# Nanobody mutations against a Gordonia EthD family reductase

The target is an EthD family reductase from an unclassified Gordonia, or possibly one domain of it.

Target sequence: MTYRITVLYGHPADPAAFDAYYQGTHAPIALKIPDLQGVEIQRLDPDAEGNTPPFYQIATLSFASAEAMGAALATPEGQAALADVPNFADGGATVVTGTVVTAL

Starting nanobody binder, numbered sequentially along the chain: QVQLVQSGGGLVQAGGSLRLSCAASVRFSSILFNGWYRQAPGKQRELVADIYIGGVTVYADSGKGRFTISRDNAKNTVYLQMNRLKPEDTAVYYCHAFDVSHSFKDAWGQGTQVTVSS

Folding the sequences together gives this model.
Amino acid sequence: MTYRITVLYGHPADPAAFDAYYQGTHAPIALKIPDLQGVEIQRLDPDAEGNTPPFYQIATLSFASAEAMGAALATPEGQAALADVPNFADGGATVVTGTVVTAL
Amino acid sequence: QVQLVQSGGGLVQAGGSLRLSCAASVRFSSILFNGWYRQAPGKQRELVADIYIGGVTVYADSGKGRFTISRDNAKNTVYLQMNRLKPEDTAVYYCHAFDVSHSFKDAWGQGTQVTVSS
């Protein structure tokens, strides 16, 4: 069963600096995580009234199973990706994990 | 942020067993992995065991086959079962959590002395 880790990044003090670091440094590190089945990066839009969304950016990483994710996180590449987050996520990072059960 | 409270250490004869416990102040769903480390006098802190999402475990060679790490999510507690203890296992044992709820940083317990007499 596909298993996902989703990181919700809070609004950074300097969005341009966040974007530059994410693209130039963090994403290359994260893409070295073994056995990734997919990566999706989503920038959130204001709502219909123009209100700032609760998060700045969402990253979703997919694995074949919870066991595959655990094994990937145990590698040096997985550890490096986790350790890098404080270098750019000054608005915070909220993490959720779970099994993809069904789209309805 | 995450507070880790340890229990279960003490003095034991060689060949004996101990179970270390570590309770967390937050639900383990905000913790990507837990571990146990140890530090003997005059030595650096070293890994004993880790447990990751999906039940993936990693053991240092020194305790492999004798030590078992486990998690009880209902009690927010991680355990280290140590069997066939040797004098070389004498150390302060620290539980560890990688807390993703606040800052992607390591959190450490207060330490528990384990002493194995010959």

All structures and binding changes described here are computed predictions, not experimental observations.

## Step 1: L32G

What happens when the binder's Leu32, in CDR1, becomes glycine? The leucine rests against the target's Ile5, Leu73 and Leu82.

Result: Computed binding drops sharply, and no reliable pose emerges. Glycine has no side chain to fill this hydrophobic patch, and it may also loosen the loop. The starting design remains the running best.

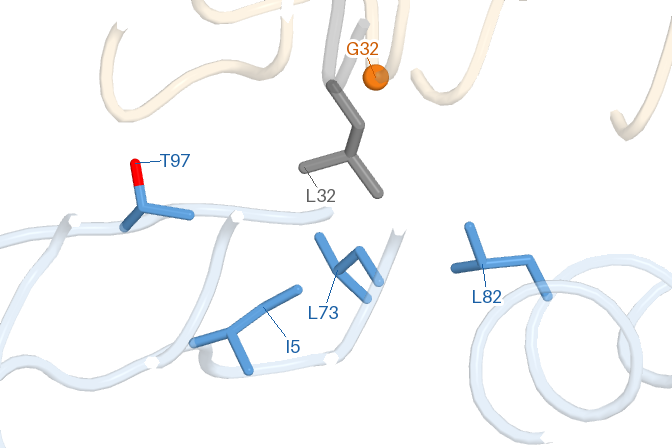
L32G overlaid on the earlier pose, with the old side chain gray, the new residue orange and target Ile5, Leu73, Leu82 and Thr97 blue. Dashes in these pictures mark polar contacts in a single prediction; a bond that most other predictions lack is treated as absent in the text.

## Step 2: F33Y and V100T

How does the binder respond to added hydroxyls in CDR1 and CDR3? Its Phe33 contacts the target's Gln79 and Leu82, and its Val100 contacts target Val95.

Result: The pair is predicted to stabilize the complex, and both mutations enter the running best. Tyr33 hydrogen-bonds to Gln79, while Thr100, similar in shape to valine, stays against Val95. The new hydrogen bond may help, but this step cannot separate the two contributions.

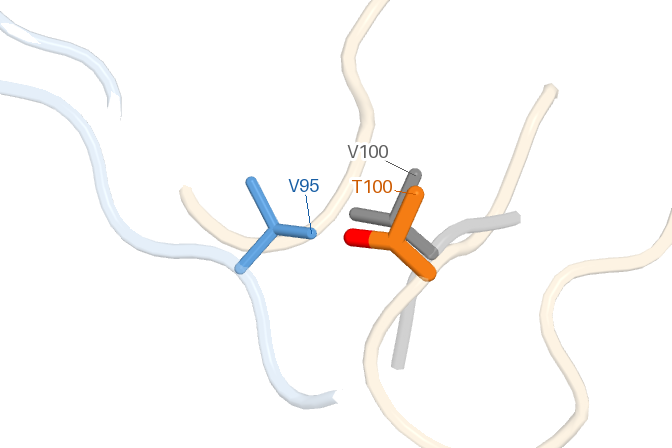
V100T beside target Val95.

## Step 3: Y52V

What does valine do in place of the binder's Tyr52? This CDR2 tyrosine lies along a target helix, touching Gly70, Leu73 and Ala74.

Result: Y52V is predicted to destabilize the complex severely, leaving its arrangement uncertain. Glycine and alanine leave a flat helix surface that suits a broad ring, and valine is probably too short to cover it. Tyr52 stays.

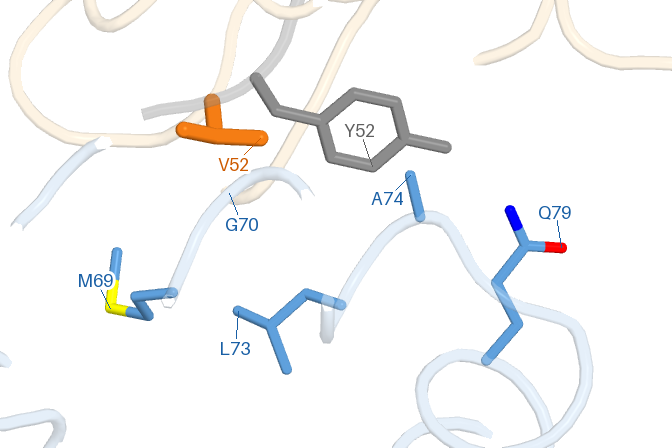
Y52V with target Met69, Gly70, Leu73, Ala74 and Gln79.

## Step 4: F98L

How does leucine compare with phenylalanine at binder position 98, in CDR3? Phe98 touches Leu82 on a target helix.

Result: Computed binding goes up by a large margin, and Leu98 joins the running best. It still touches Leu82, and contacts appear elsewhere: binder Leu32 reaches target Val95, binder Tyr33 meets Leu82, and binder Ser101 forms a hydrogen bond involving the backbone with target Thr94. The smaller, more flexible side chain may let the surrounding loops settle closer.

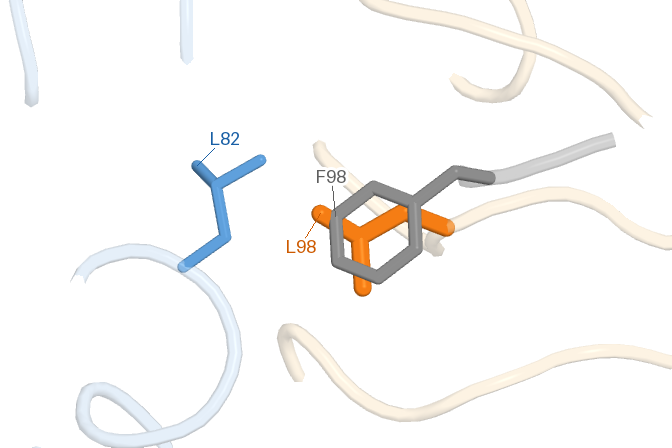
F98L beside target Leu82.

## Step 5: Y52F

What follows from removing only the hydroxyl of binder Tyr52? In the running best, this residue covers target Gly70, Leu73 and Ala74 and also hydrogen-bonds to Gln79.

Result: The predicted destabilization is large, and the binder has no dependable placement. Phenylalanine keeps the ring but cannot make the hydrogen bond, which suggests that the polar tip matters along with the flat surface. The mutation is dropped.

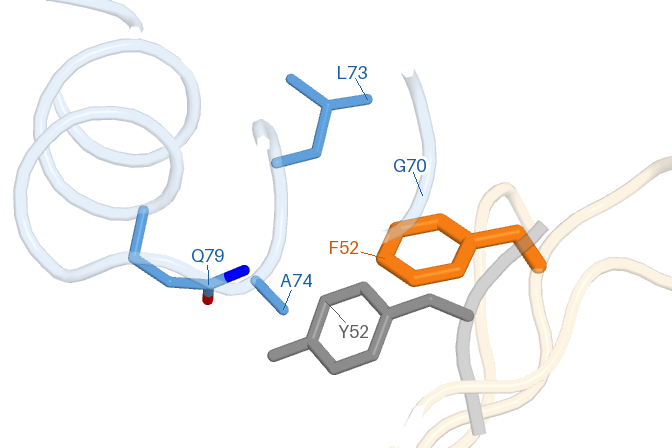
Y52F with target Gly70, Leu73, Ala74 and Gln79.

## Step 6: Y33L and Y52L

What if the binder's Tyr33 and Tyr52 both become leucine? Each hydrogen-bonds to target Gln79. Tyr33 also touches Leu82, and Tyr52 touches Gly70, Leu73 and Ala74.

Result: Computed binding falls steeply, with no trustworthy pose, so both tyrosines stay. Leucine is hydrophobic but offers neither a ring nor a hydrogen-bonding partner for Gln79. The change at position 52 could account for the loss, leaving the effect of Y33L unknown.

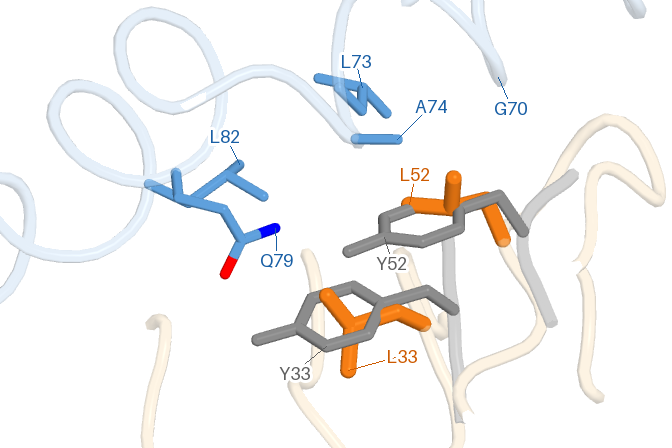
Y52L and Y33L overlaid on the earlier pose, with target Gly70, Leu73, Ala74, Gln79 and Leu82.

## Step 7: Y52E and L98F

How does the binder fare with glutamate at 52 and phenylalanine back at 98? Its Tyr52 contacts target Gly70, Leu73, Ala74 and Gln79, while its Leu98 contacts Leu82.

Result: Together they are predicted to destabilize the complex greatly, and neither is kept. No clear pose is found. Glutamate can accept hydrogen bonds, but would bring a charge to a mostly nonpolar surface. L98F also reverses step 4, so both may contribute.

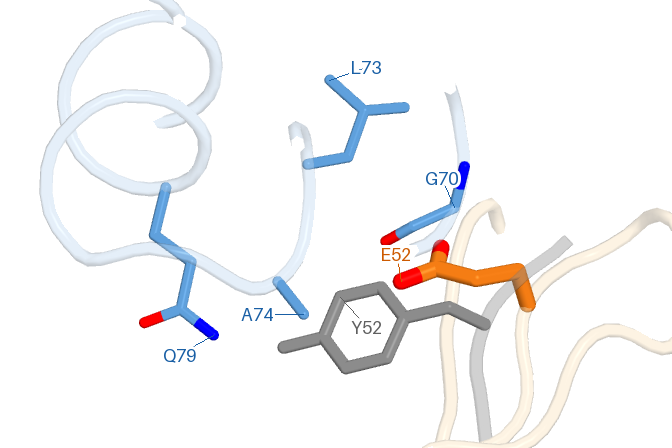
Y52E with target Gly70, Leu73, Ala74 and Gln79.

## Step 8: L32R and Y52F

What comes of pairing arginine at binder position 32 with phenylalanine at 52? Leu32 sits among target Ile5, Leu73, Leu82 and Val95. Tyr52 lies against Gly70, Leu73 and Ala74 and hydrogen-bonds to Gln79.

Result: Computed binding goes far down and the pose is unresolved, so the running best stands. Burying arginine among hydrophobic residues is likely to be costly. However, Y52F alone gives a large predicted loss, so arginine's share cannot be judged.

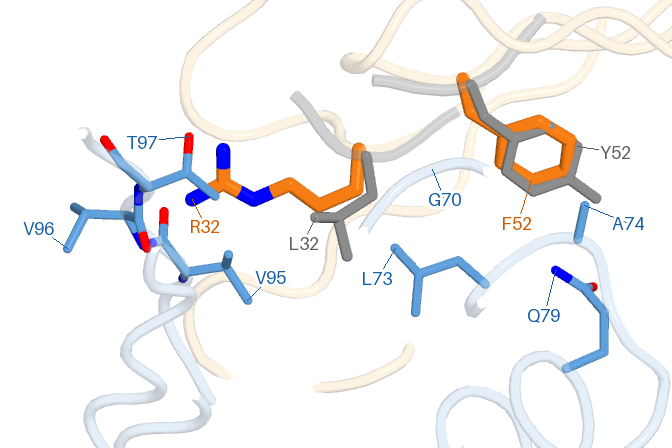
Y52F and L32R overlaid on the earlier pose, with target Gly70, Leu73, Ala74, Gln79, Val95, Val96 and Thr97.

## Step 9: L98I

What changes when binder Leu98, which touches target Leu82, becomes its isomer isoleucine?

Result: A large destabilization is predicted, and Leu98 is retained. Ile98 makes no consistent contact with the target. Binder Ser30 gains a contact with target Val95, but binder Lys105 loses its contact with Pro86. Isoleucine branches closer to the backbone, which may keep it from reaching Leu82 and shift CDR3.

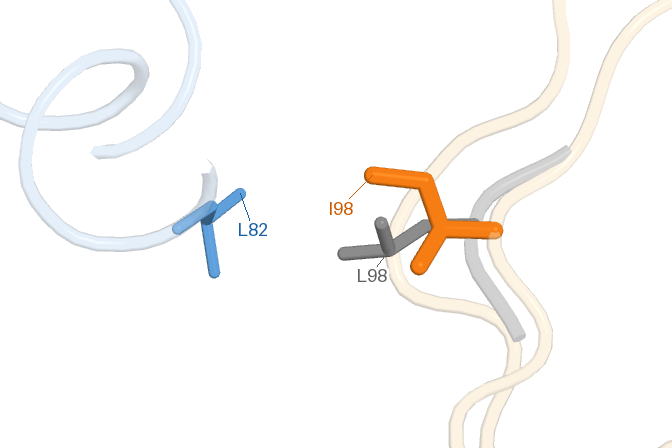
L98I beside target Leu82.

## Step 10: G54H and T100F

What is the effect of placing rings at binder positions 54 and 100? Gly54, in CDR2, only grazes target Ala66 and Glu67. Thr100 touches target Val95, and their backbones share a hydrogen bond.

Result: Computed binding declines heavily, without a well-defined pose, and both mutations are discarded. Histidine might crowd the helix, or phenylalanine might disturb the backbone pairing. This step does not distinguish the two.

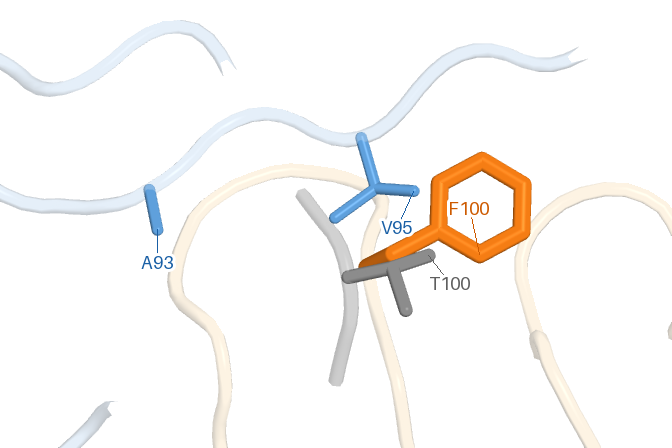
T100F with target Ala93 and Val95.

## Step 11: T100V

What happens if binder position 100 alone returns to valine? Thr100 lies against target Val95, on a strand, and pairs with its backbone.

Result: The reversal is predicted to destabilize the complex strongly, so Thr100 stays. Val100 preserves both interactions, although binder Lys105 loses touch with target Pro86. The local contacts do not explain so large an effect. Threonine's hydroxyl may support the loop's shape, and it may have contributed in step 2.

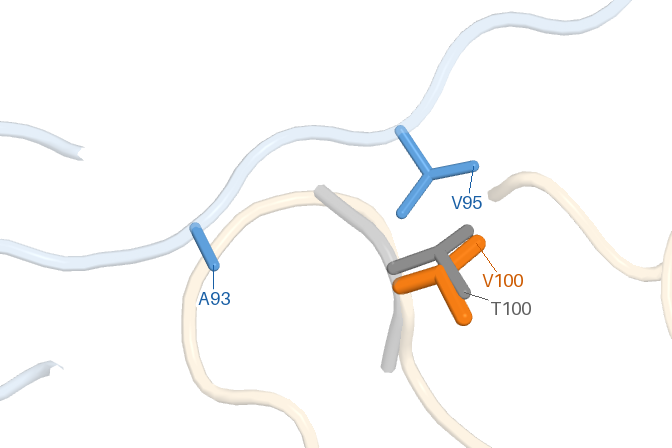
T100V with target Ala93 and Val95.

## Step 12: L98P

How does proline behave at binder position 98, where leucine contacts target Leu82?

Result: Computed binding goes down substantially, and the mutation is set aside. Pro98 has no lasting target contact. Binder Phe104 picks up target Ala89 and Gly92, but the backbone hydrogen bonds from binder Thr100, Ser101 and His102 to target Val95, Thr94 and Ala93, respectively, disappear. Proline's constrained backbone probably bends CDR3 out of line with this strand.

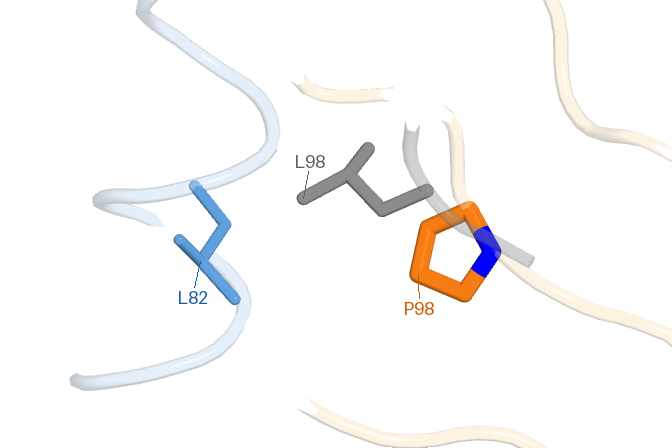
L98P beside target Leu82.

## Step 13: Y33R and V56Y

What do arginine at binder position 33 and tyrosine at 56 bring? Tyr33 hydrogen-bonds to target Gln79 and touches Leu82. Val56, in CDR2, rests on target Glu67, Gly70 and Ala71.

Result: The complex is predicted to be much less stable, and neither mutation carries forward. Arg33 keeps the bond to Gln79 but loses Leu82, while Tyr56 adds Ala74 to valine's contacts. Binder Ile53 leaves target Tyr3 and Met69, and binder Thr100 loses its backbone bond to Val95. Either mutation could be shifting the binder, so a local gain may come at a wider cost.

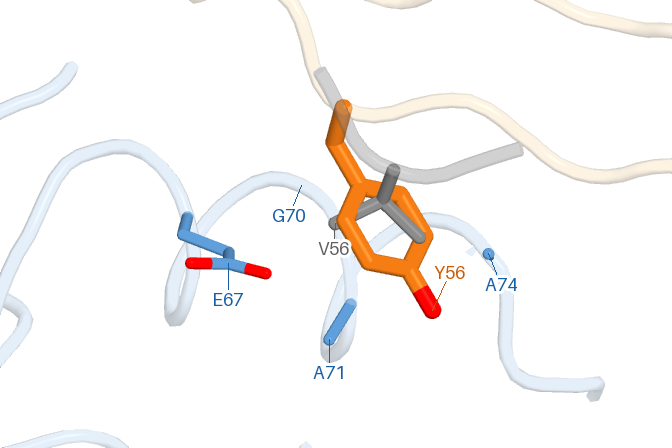
V56Y with target Glu67, Gly70, Ala71 and Ala74.

## Step 14: S103A

What does alanine do at binder position 103, in CDR3? Ser103 only brushes the target's Pro86.

Result: There is a large fall in computed binding, so Ser103 remains. Ala103 lightly touches target Val85, Pro86, Ala89 and Ala93, and binder Phe104 reaches Val7. Meanwhile binder Leu32 loses Val95, and binder Ser101 and His102 lose their backbone hydrogen bonds to Thr94 and Ala93. Serine may help shape the loop despite having little direct contact.

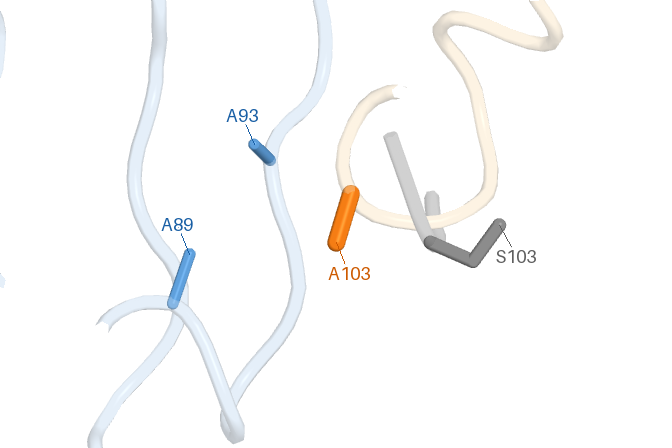
S103A with target Ala89 and Ala93.

## Step 15: Y33P

What if proline replaces binder Tyr33, which hydrogen-bonds to target Gln79 and leans on Leu82?

Result: Y33P is predicted to destabilize the complex markedly and yields no credible pose. Proline lacks tyrosine's reach and hydroxyl, and may distort CDR1 next to Leu32. The running best keeps Tyr33.

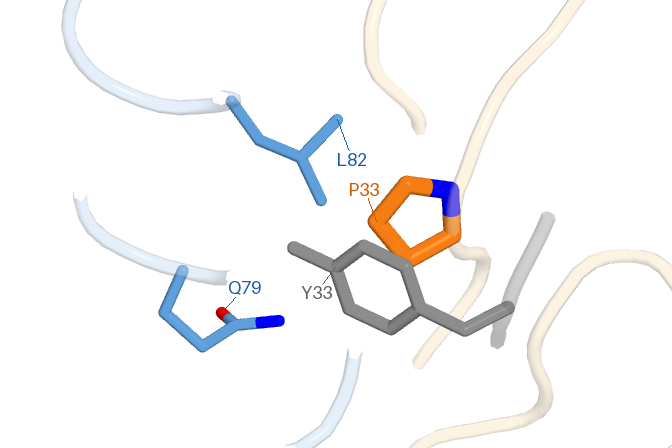
Y33P with target Gln79 and Leu82.

## Step 16: S101A

How does alanine compare with serine at binder position 101? Ser101 is linked to target Thr94 by a hydrogen bond involving the backbone.

Result: Computed binding goes down, and serine is kept. Ala101 loses that bond and makes only glancing contact with target Ala93. The hydroxyl may take part in the bond or help position the loop for it.

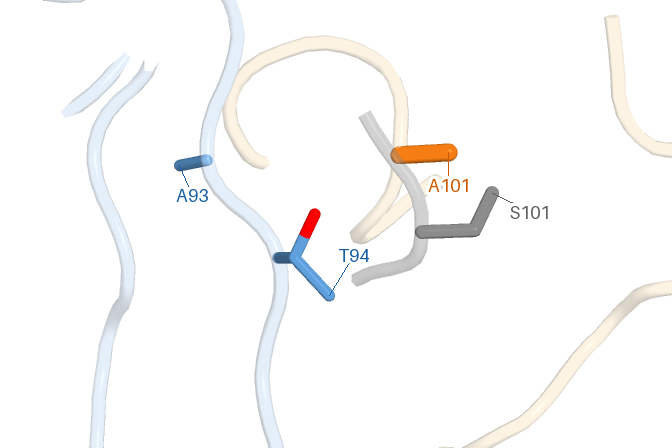
S101A with target Ala93 and Thr94.

## Step 17: G54D

What happens with aspartate at binder position 54? Gly54 skims the target helix at Ala66 and Glu67.

Result: A major destabilization is predicted, with no settled pose, and Gly54 stays. Aspartate could be repelled by Glu67. The position may also need glycine's small size or backbone freedom, which would fit the histidine variant in step 10 as well.

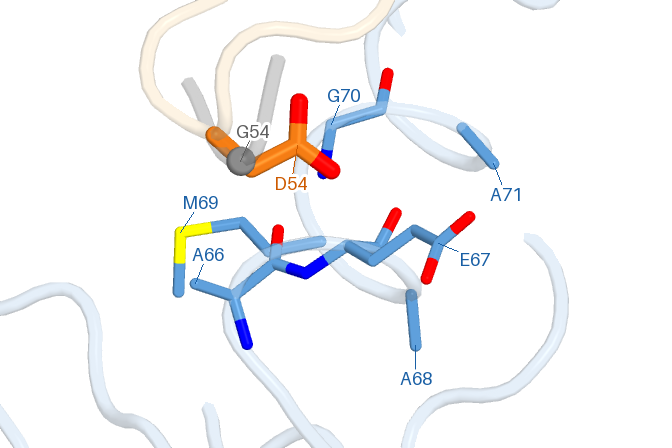
G54D overlaid on the earlier pose, with the target's Ala66 through Ala71.

## Step 18: Y52N

How does asparagine fare at binder position 52? Tyr52 spans target Gly70, Leu73 and Ala74 and hydrogen-bonds to Gln79.

Result: Computed binding drops a long way, and no pose is convincing. Asparagine can form hydrogen bonds but is probably too short to cover the helix and reach Gln79. Tyrosine stays, apparently because it alone among the residues tried does both jobs.

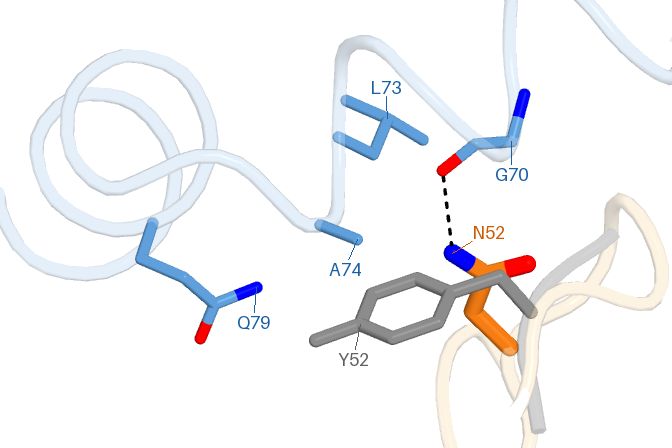
Y52N with target Gly70, Leu73, Ala74 and Gln79.

## The best design

The best design comes from step 4 and carries F33Y, F98L and V100T. Its computed binding is far above that of the start, and its interface is predicted with confidence.

Final sequence: QVQLVQSGGGLVQAGGSLRLSCAASVRFSSILYNGWYRQAPGKQRELVADIYIGGVTVYADSGKGRFTISRDNAKNTVYLQMNRLKPEDTAVYYCHALDTSHSFKDAWGQGTQVTVSS

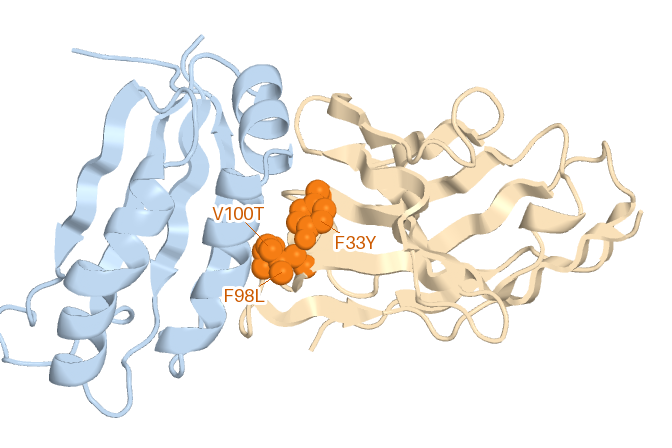
The whole final complex, with the target pale blue, the binder pale orange and the side chains changed from the start as orange spheres.

## What does this target want from a binder?

The predictions favor hydrophobic cover around target Leu82. Binder Leu32 meets it along with Ile5, Leu73 and Val95, and binder Phe104, never mutated here, spans Leu82, Val85, Pro86, Ala93 and Val95. At binder position 98, leucine is preferred to phenylalanine, isoleucine and proline.

Along the target helices, they favor tyrosine at binder position 52, with its ring over Gly70, Leu73 and Ala74 and a hydrogen bond to Gln79. Binder Tyr33 also bonds to Gln79, though its advantage over phenylalanine is not isolated. Binder Ile53 and Val56 extend the contact surface, and glycine is the favored residue at 54.

At the target strand from Ala93 to Val95, the predictions favor backbone hydrogen bonding with binder residues 100 to 102. Small hydroxyl-bearing side chains suit this loop: threonine over valine at 100, and serine over alanine at 101 and 103.

They disfavor removing the side chain at binder position 32, replacing Tyr52, putting proline at 33 or 98, and placing aspartate at 54. Even conservative mutations can be costly in these models, especially when contacts elsewhere along CDR3 are lost.